Side-chain replacements in a nanobody directed at segregation and condensation protein B

The target was segregation and condensation protein B: MSRQSAPEVRESVAPEDDSTAASARSARSAAEVPDVDVDDLPGGLAAALEAILMVAEAPVALPRLAAAVQRPAPVVADVLAALAAEYRGDEGARPRGFELREGAEGWRFYSRPALADVVGRFVLEGQSSRLSQAALETLAVIAYRQPVTRGQVSAVRGVNVDGVVRTLLARGLVAETGQDPTSGASLFGTTGEFLDRMGWTSLDELPALAPHLPGVEAVGELDGLAVD

The starting nanobody, numbered sequentially rather than by an antibody scheme, was: QVQLQESGGGLVQPGGSLRLSCAASGFPFSAFTMSWVRQAPGEGREWVSSITGAVGLTYYDDSVKGRFTIARDNVKNTLYLLMDSLKSDDTAVYYCTTARIDRRSGSLVYVWGQGTQVTVSS

Predicted structure:
């Protein structure tokens, strides 16, 4: 179905200006229990949404946000869109170092991508002051090939990696993500802390680590080892 | 300057259909949630439907769900409302709206078009 050829139908909840009677009646029928009105709190609905999103560890679906603040989802969507515009610097607002984005799984704060190099240098410099070159190379292999076993990482590196993997685990940069069902060996991957420190929304933004990888030929050979 | 211009209203018999359009300019249309609101004579404004900008999630008042379809064309900066199975209760002026936050108060402030009249009568 194409938006250009016909209007599309989507399920929604009533939005409205909080002050209109029709909007207020729709909202009250969905949430009749007397509670604290977010409009009476410092910064109102916008601040309440910012507070929730600041502590969320994953994108938050619009209906969950709406339920949390006891407002219709379309009203919450209006506020979130306006906040996102402000953080971008629309209408003369000061651009922020973060963005608010609507994704398929919901709304989330992200570090501003234009500042990724600054954030990346901060994160890597802090870690590299405590990490050897061997640990950085091992981290890069795990980041690009995860989920991987120690044996697979060792094959790419050509050395024993037990000590450096222990260091990366202790620093919270990698974690066990499961077990290889065939061998029973632990699988490792990068943590959310790693992504957060790089200012990235996903592993797809990983090119900043490419200079720390082993040669391209070795990486290509790893693809054959990770048959599953 | 934000500008919203509705069109497509008219006189129609019960059970009929109409398609409303709203031409938008002066703001990054594709990033904003857009809404339809209606006002019958002597009545307050009633929210009808909304569509989000980036993902295109749609929301409808229960009174129009299953009969009305909201859509947007982010290339043409145009909002639509396809109205089917129209009833006399749907008679109203229909407005296209979007919201901004008043940064001082934190409250929503709505921007409105001029409206387009829909009349459903036998």
């Amino acid at each position: 179905m194409s938006r250009q050829s016909a209007p599309e139908v989507r399920e929604s909840v009533a939005p409205e200006d909080d002050s209109t009677a029709a909007s207020a009646r729709s909202a009250r029928s969905a949430a009749e229990v007397p509670d604290v009105d977010v409009d009476d709190l410092p910064g109102g609905l916008a601040a309440a949404l910012e507070a929730i999103l600041m502590v969320a560890e994953a994108p938050v679906a619009l209906p969950r946000l709406a339920a949390a603040v006891q407002r219709p989802a379309p009203v919450v969507a209006d506020v979130l869109a306006a906040l996102a515009a402000e953080y971008r610097g629309d209408e003369g607002a000061r651009p922020r170092g973060f963005e608010l984005r609507e994704g398929a799984e919901g709304w989330r704060f992200y570090s501003r991508p234009a500042l990724a190099d600054v954030v990346g240098r901060f994160v890597l410099e802090g870690q590299s002051s405590r990490l050897s070159q061997a640990a950085l190379e091992t981290l890069a292999v795990i980041a690009y090939r995860q989920p991987v076993t120690r044996g697979q990482v060792s094959a790419v590196r050509g050395v024993n990696v037990d000590g450096v993997v222990r260091t990366l685990l202790a620093r919270g940069l990698v974690a066990e993500t499961g077990q290889d069902p065939t061998s029973g060996a632990s699988l490792f991957g990068t943590t959310g802390e790693f992504l957060d420190r790089m200012g990235w929304t996903s592993l797809d933004e990983l090119p900043a680590l490419a200079p720390h990888l082993p040669g391209v030929e070795a990486v290509g050979e790893l693809d054959g080892l990770a048959v599953d | 300057q934000v500008q919203l211009q509705e069109s497509g209203g008219g006189l129609v018999q019960p059970g009929g259909s109409l398609r409303l359009s709203c031409a938008a300019s002066g703001f990054p249309f594709s990033a904003f949630t857009m809404s339809w609101v209606r006002q019958a004579p002597g009545e307050g404004r009633e929210w009808v439907s909304s569509i989000t900008g980036a993902v295109g999630l749609t929301y409808y008042d229960d009174s129009v769900k299953g009969r009305f379809t909201i859509a947007r064309d982010n290339v043409k900066n145009t909002l639509y409302l396809l109205m089917d199975s129209l009833k006399s209760d749907d008679t109203a002026v229909y407005y296209c709206t979007t919201a901004r936050i008043d940064r001082r108060s934190g409250s929503l402030v709505y921007v409105w078009g001029q409206g387009t009249q829909v009349t459903v009568s036998s």

All structures and effects on binding described here came from computation, and none was measured in an experiment.

1. The variant A54→V/Y110→H ranked higher than the starting nanobody and became the working design. In CDR2, valine kept the packing and the backbone hydrogen bond that alanine had made with target E102. In CDR3, histidine lost the tyrosine's hydrogen bond to target D78 and only grazed that residue and target E16. The binder also shifted, but the contacts did not explain the gain, and neither replacement could be credited alone.

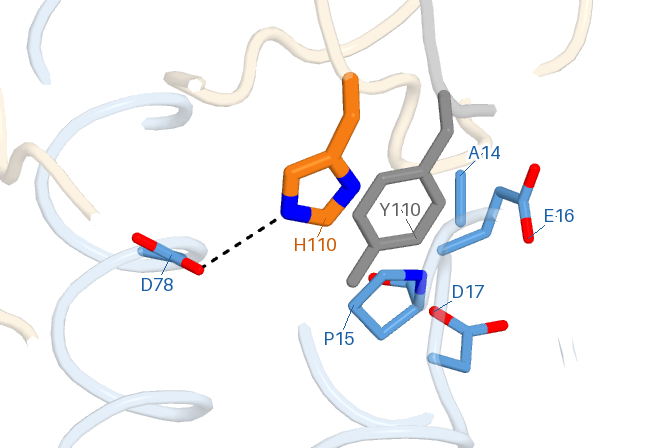
Y110→H near target P15, E16 and D78, with the old side chain in gray, the new one in orange and target residues in blue. Only one of the repeated predictions is pictured each time, with dashes for its possible hydrogen bonds; the text follows the consensus of the predictions, so the two can differ.

2. T33→Y/T52→N scored far below the working design. T33 in CDR1 had hydrogen-bonded to the backbone of target A77 and rested against target A77 and D78, while T52 in CDR2 had hydrogen-bonded to target E102. The variant could not be placed reliably on the target. Tyrosine may have been too bulky, or asparagine unable to reproduce the threonine's bonding geometry.

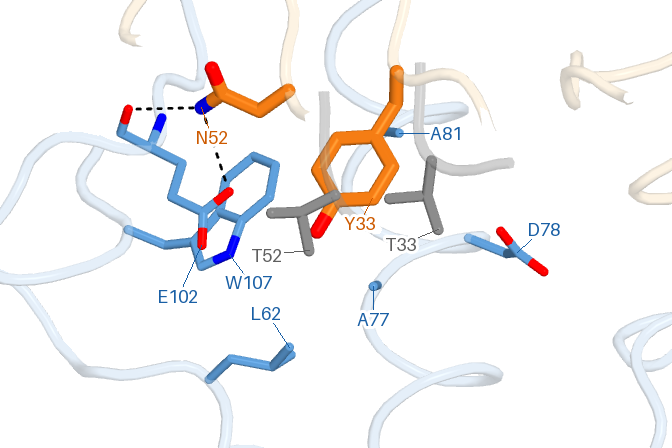
T33→Y/T52→N with target A77, D78, A81 and E102.

3. Predicted binding was much weaker with T52→Y/I101→E. No dependable model of the complex emerged, so only the former contacts offered clues. A large ring replaced the small hydrogen-bonding partner of target E102, and a carboxylate replaced the CDR3 isoleucine that had lain against target A82, a nonpolar contact probably ill suited to a charge.

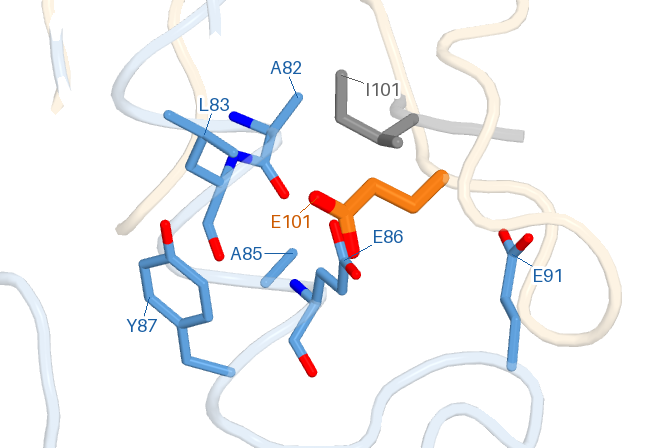
I101→E, superimposed on the working design's pose, beside target A82, L83 and E86.

4. A31→E/L108→V ranked better, and both replacements were carried forward. Alanine in CDR1 had scarcely reached target A81 and R88, whereas the longer glutamate lay against the oppositely charged R88. In CDR3, valine retained the leucine's contact with target V79 but not that with target E16. The binder moved, bringing its I101 against target E86. Charge complementarity plausibly helped, although its share could not be separated from that of the smaller CDR3 side chain.

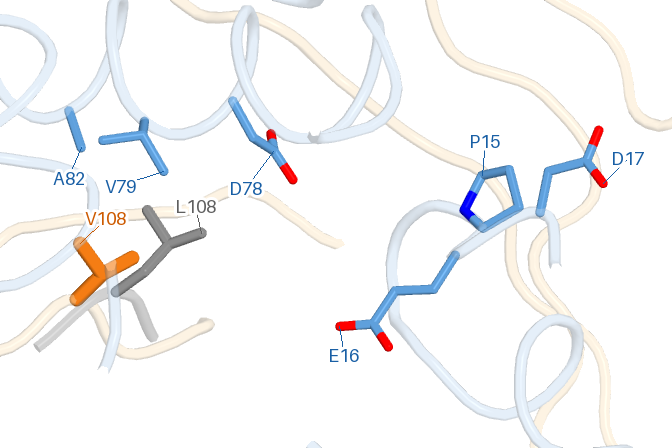
L108→V among target E16, D78, V79 and A82.

5. The single replacement G53→H ranked far lower than the new working design. This CDR2 glycine had made only marginal contact with target E102, yet with histidine the binder had no reliable placement. The position may have lacked room for a ring, or the loop may have needed glycine's backbone freedom to present the neighboring residues to the target.

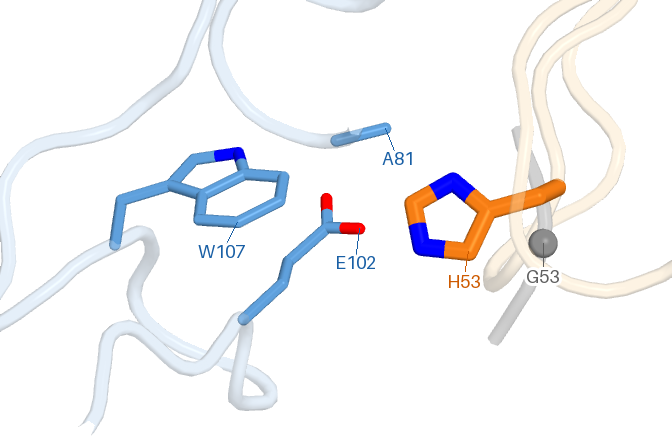
G53→H with target A81, E102 and W107.

6. R100→Q/H110→Y was expected to reduce affinity greatly. In the working design, binder R100 formed a salt bridge with target E91, and binder H110 by now touched target V13 and hydrogen-bonded to target D78. Neutral glutamine could not supply the charge pair, and the original tyrosine may no longer have suited the shifted interface. Both ideas remained tentative because the variant's binding mode was unresolved.

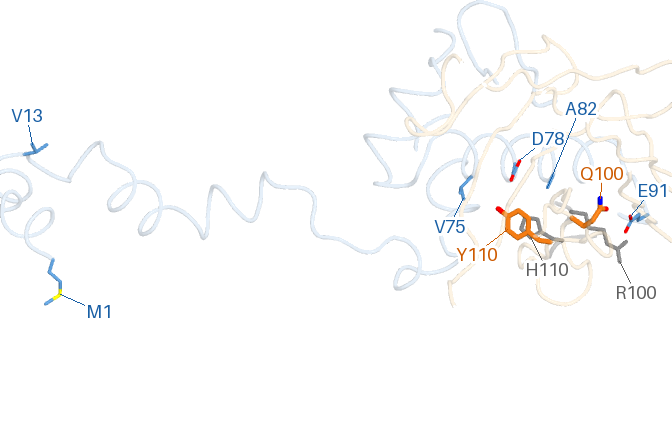
R100→Q/H110→Y near target V13, D78 and E91.

7. R100→W/R103→Q also scored far below the working design. It removed two positive charges from CDR3: R100, the partner of target E91, and R103, which had hydrogen-bonded to the backbone of target E91 and G92. No trustworthy complex was obtained, but a diminished attraction to this acidic target loop was a reasonable inference.

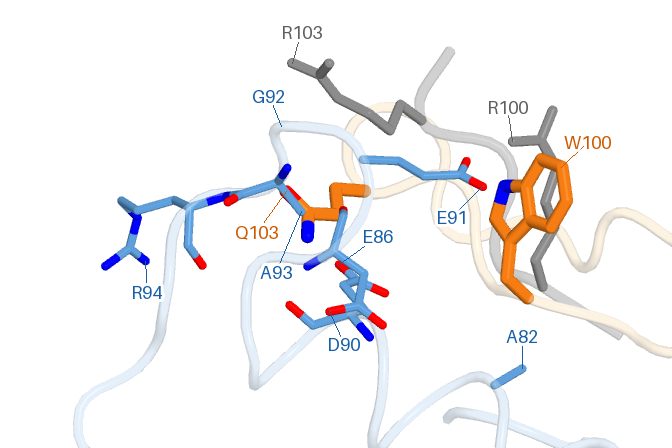
R100→W/R103→Q, overlaid on the working design's pose, beside target D90, E91, G92 and A93.

8. With T33→P/R103→T, the nanobody ranked much worse. Proline touched target A77 and A81 but, having no hydrogen-bond donor, lost the bond to the A77 backbone. Threonine at binder position 103 only brushed target E91, without the arginine's hydrogen bonds. The binder shifted and gained contacts from F32, S50 and L57 to target A81, P74 and L62, respectively. These apparently did not make up for the losses, which included the contact of binder E31 with target R88 and the hydrogen bonds from binder T52 and V54 to target E102.

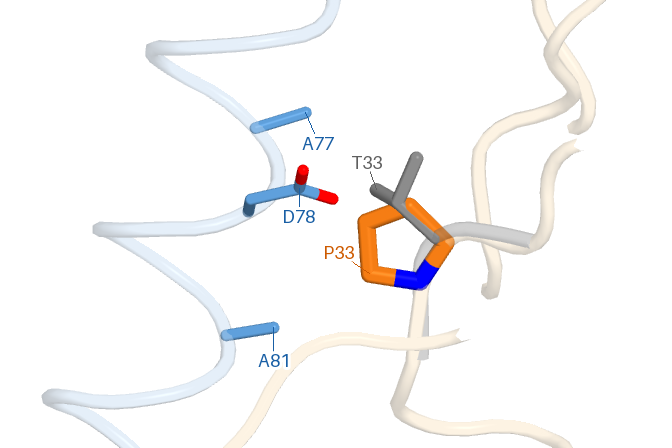
T33→P beside target A77, D78 and A81, with the earlier binder superimposed on the variant's pose.

9. V54→Y/R100→M ranked far lower, and its position on the target was uncertain. Tyrosine may have crowded the site where valine had fitted against target E102, while methionine offered length but no charge to pair with target E91. All three variants that replaced binder R100 fared badly, although each carried a second replacement that could have been responsible.

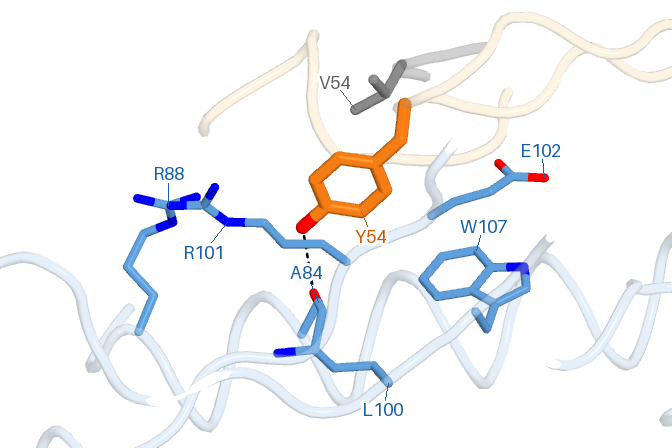
V54→Y near target R88, R101, E102 and W107.

10. V55→A alone made predicted binding much weaker. Alanine preserved the backbone hydrogen bond and the packing with target E102, but no longer reached target G103, and the binder shifted. So large a penalty for removing two methyl groups suggested that valine's bulk helped to seat CDR2 against the end of this target strand.

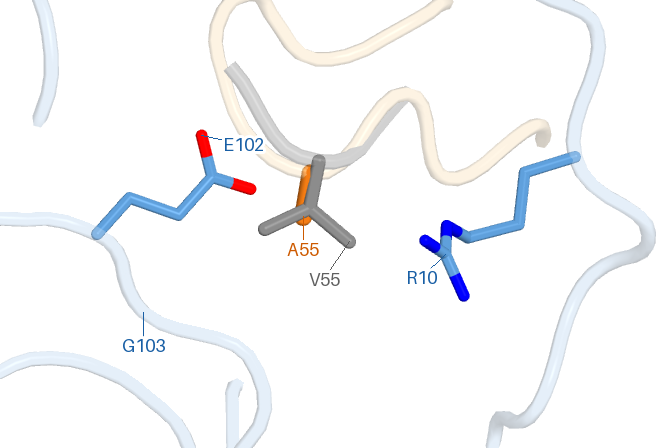
V55→A beside target E102 and G103, with the earlier binder overlaid on the variant's pose.

11. T52→I scored far below the working design and yielded no credible binding geometry. Isoleucine is branched like threonine, but it is larger and lacks the hydroxyl suited to hydrogen bonding with target E102. Because this replacement was made alone, it gave the clearest indication that the position favored a small polar side chain.

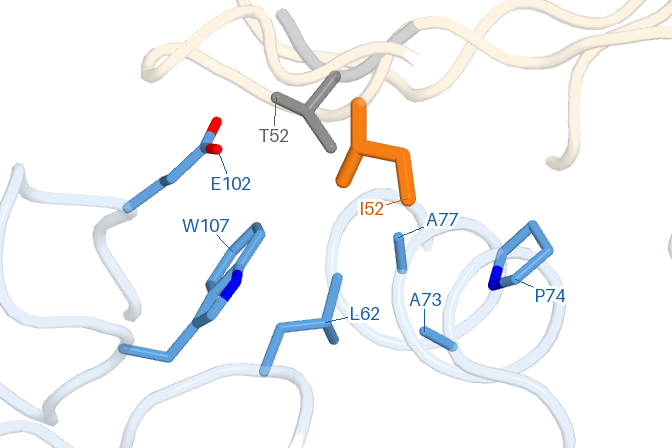
T52→I, laid onto the working design's pose, with target L62, A77, E102 and W107.

12. A large reduction in affinity was predicted for G53→D/Y59→R. Aspartate introduced a side chain and a negative charge where glycine had lain near target E102. Arginine replaced an aromatic ring that had covered the nonpolar patch of target L62, A73 and P74. Either could have been harmful, and the modelled complex was too uncertain to distinguish them.

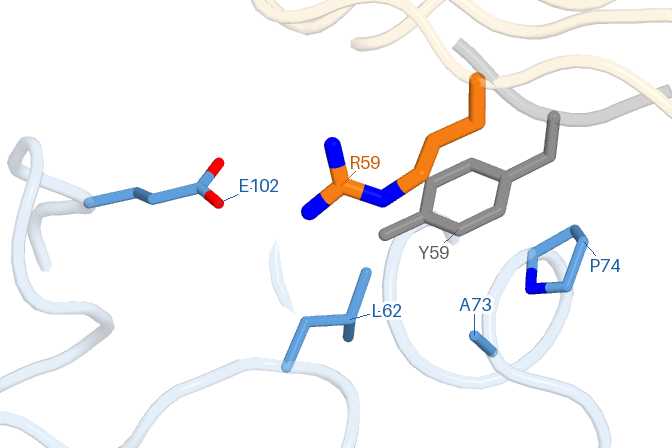
Y59→R with target L62, A73 and P74.

13. T33→V ranked lower than the working design. Valine, which has nearly the shape of threonine, kept the contacts with target A77 and D78 and added one with target A81 as the binder shifted. It could not, however, hydrogen-bond to the A77 backbone. The hydroxyl therefore seemed to be worth more than additional nonpolar contact with this helix.

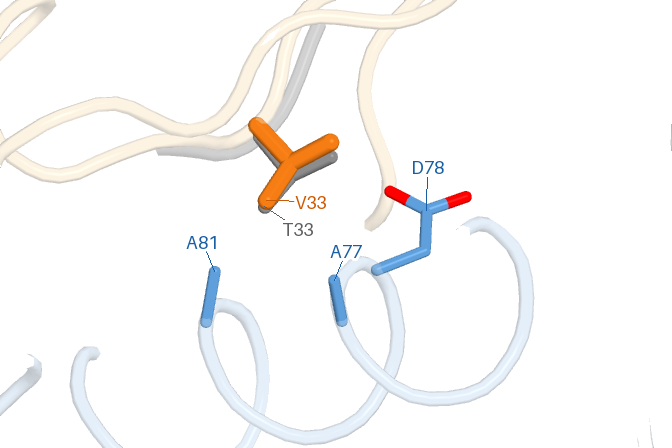
T33→V alongside target A77, D78 and A81.

14. F32→R scored above the working design and was carried forward. Arginine maintained the phenylalanine's contact with target A85 and added a salt bridge from CDR1 to target E91. With the accompanying shift, framework residues V2 and W47 gained contacts with target E91 and E11, respectively. Arginine probably suited the site because its aliphatic stem could lie along the helix while its charged tip reached the acidic loop.

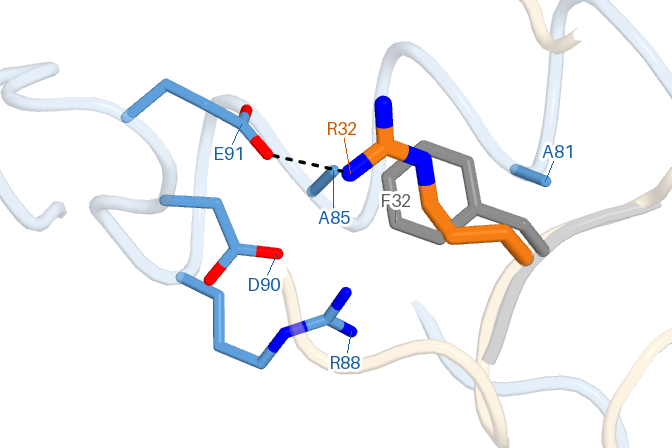
F32→R near target A85, R88, D90 and E91.

15. T52→R/V54→D ranked worse than this updated working design. Arginine formed a salt bridge with target E102 and touched target A77, but aspartate kept none of valine's contacts, perhaps because target E102 repelled it. In the altered pose, binder V55 lost its backbone hydrogen bond to that glutamate, and binder R32 and W47 lost their packing against target A85 and E11. The new salt bridge and an added contact between binder F27 and target E91 evidently did not compensate.

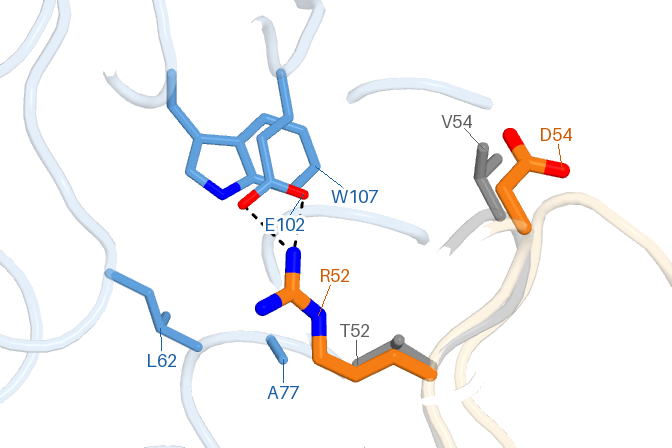
T52→R/V54→D near target A77, E102 and W107, with the earlier binder laid onto the variant's pose.

16. E31→R/R103→T ranked about level with the working design, which was retained. Arginine still lay against target R88, but the glutamate's salt bridge gave way to two like charges in proximity. Threonine kept the contact with target A93 and lost that with target G92, while binder W47 ceased to pack against target E11. The contacts did not explain why this cost so little, but neither original side chain appeared essential in this setting.

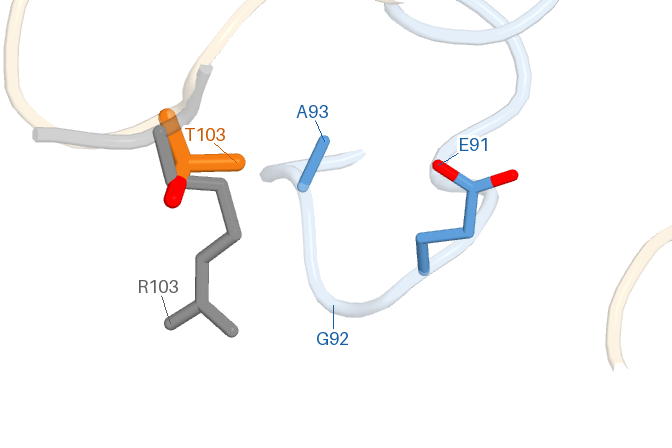
R103→T beside target E91, G92 and A93.

17. For R32→Q/G53→R, predicted binding was far weaker, and no reliable arrangement of the complex was found. Glutamine removed the charge that had paired with target E91, and arginine placed a long side chain in CDR2 near target E102. Histidine, aspartate and arginine at binder position 53 had now all accompanied large losses, consistent with a need for glycine whatever the charge, although only histidine was tested alone.

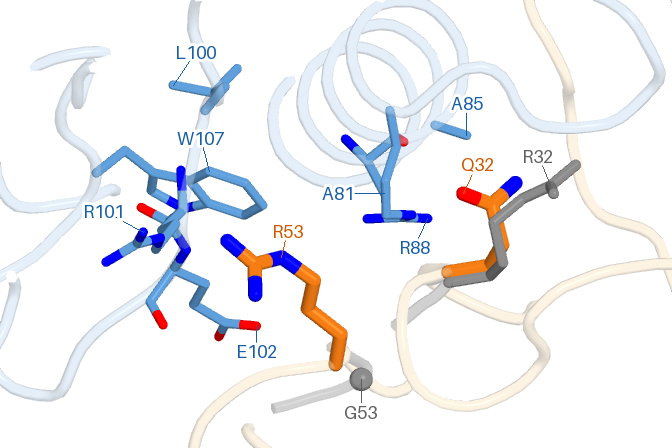
R32→Q/G53→R, superimposed on the working design's pose, with target A81, A85, R88 and E102.

The best design overall was variant 14, which carried A31→E/F32→R/A54→V/L108→V/Y110→H and ranked far higher than the starting nanobody. Its sequence was: QVQLQESGGGLVQPGGSLRLSCAASGFPFSERTMSWVRQAPGEGREWVSSITGVVGLTYYDDSVKGRFTIARDNVKNTLYLLMDSLKSDDTAVYYCTTARIDRRSGSVVHVWGQGTQVTVSS

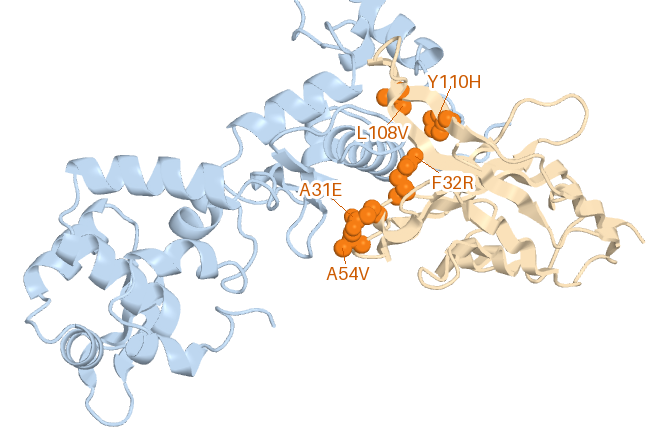
The complete final complex, with the target in pale blue, the binder in pale orange and the side chains that differ from the start as orange spheres.

Taken together, the predictions favored a binder that engaged three neighboring parts of the target. At target E102 and G103, they favored a compact CDR2, with a small hydrogen-bonding threonine at 52, glycine at 53, and valines at 54 and 55 that combined packing with backbone hydrogen bonds. Along the target helix from A73 to E86, they favored a hydroxyl at binder position 33 to bond with the backbone of target A77. The best design covered that helix with the largely nonpolar W47, Y59, A99, I101 and V108, and hydrogen-bonded to target D78 through H110, although none of these was tested singly. At the acidic loop around target E91, the predictions favored positive charge, most clearly arginine at binder position 32. The case for binder R100 was less direct, as it rested on paired replacements and its salt bridge was not among the final contacts.

Binder positions 31 and 103 appeared more tolerant. The changes to avoid, on these predictions, were removing the hydroxyl at 33 or 52, adding a side chain at 53 and shrinking the valine at 55. Paired replacements also argued, less firmly, against an acidic or bulky residue at 54 and against charges at the nonpolar contacts made by 59 and 101.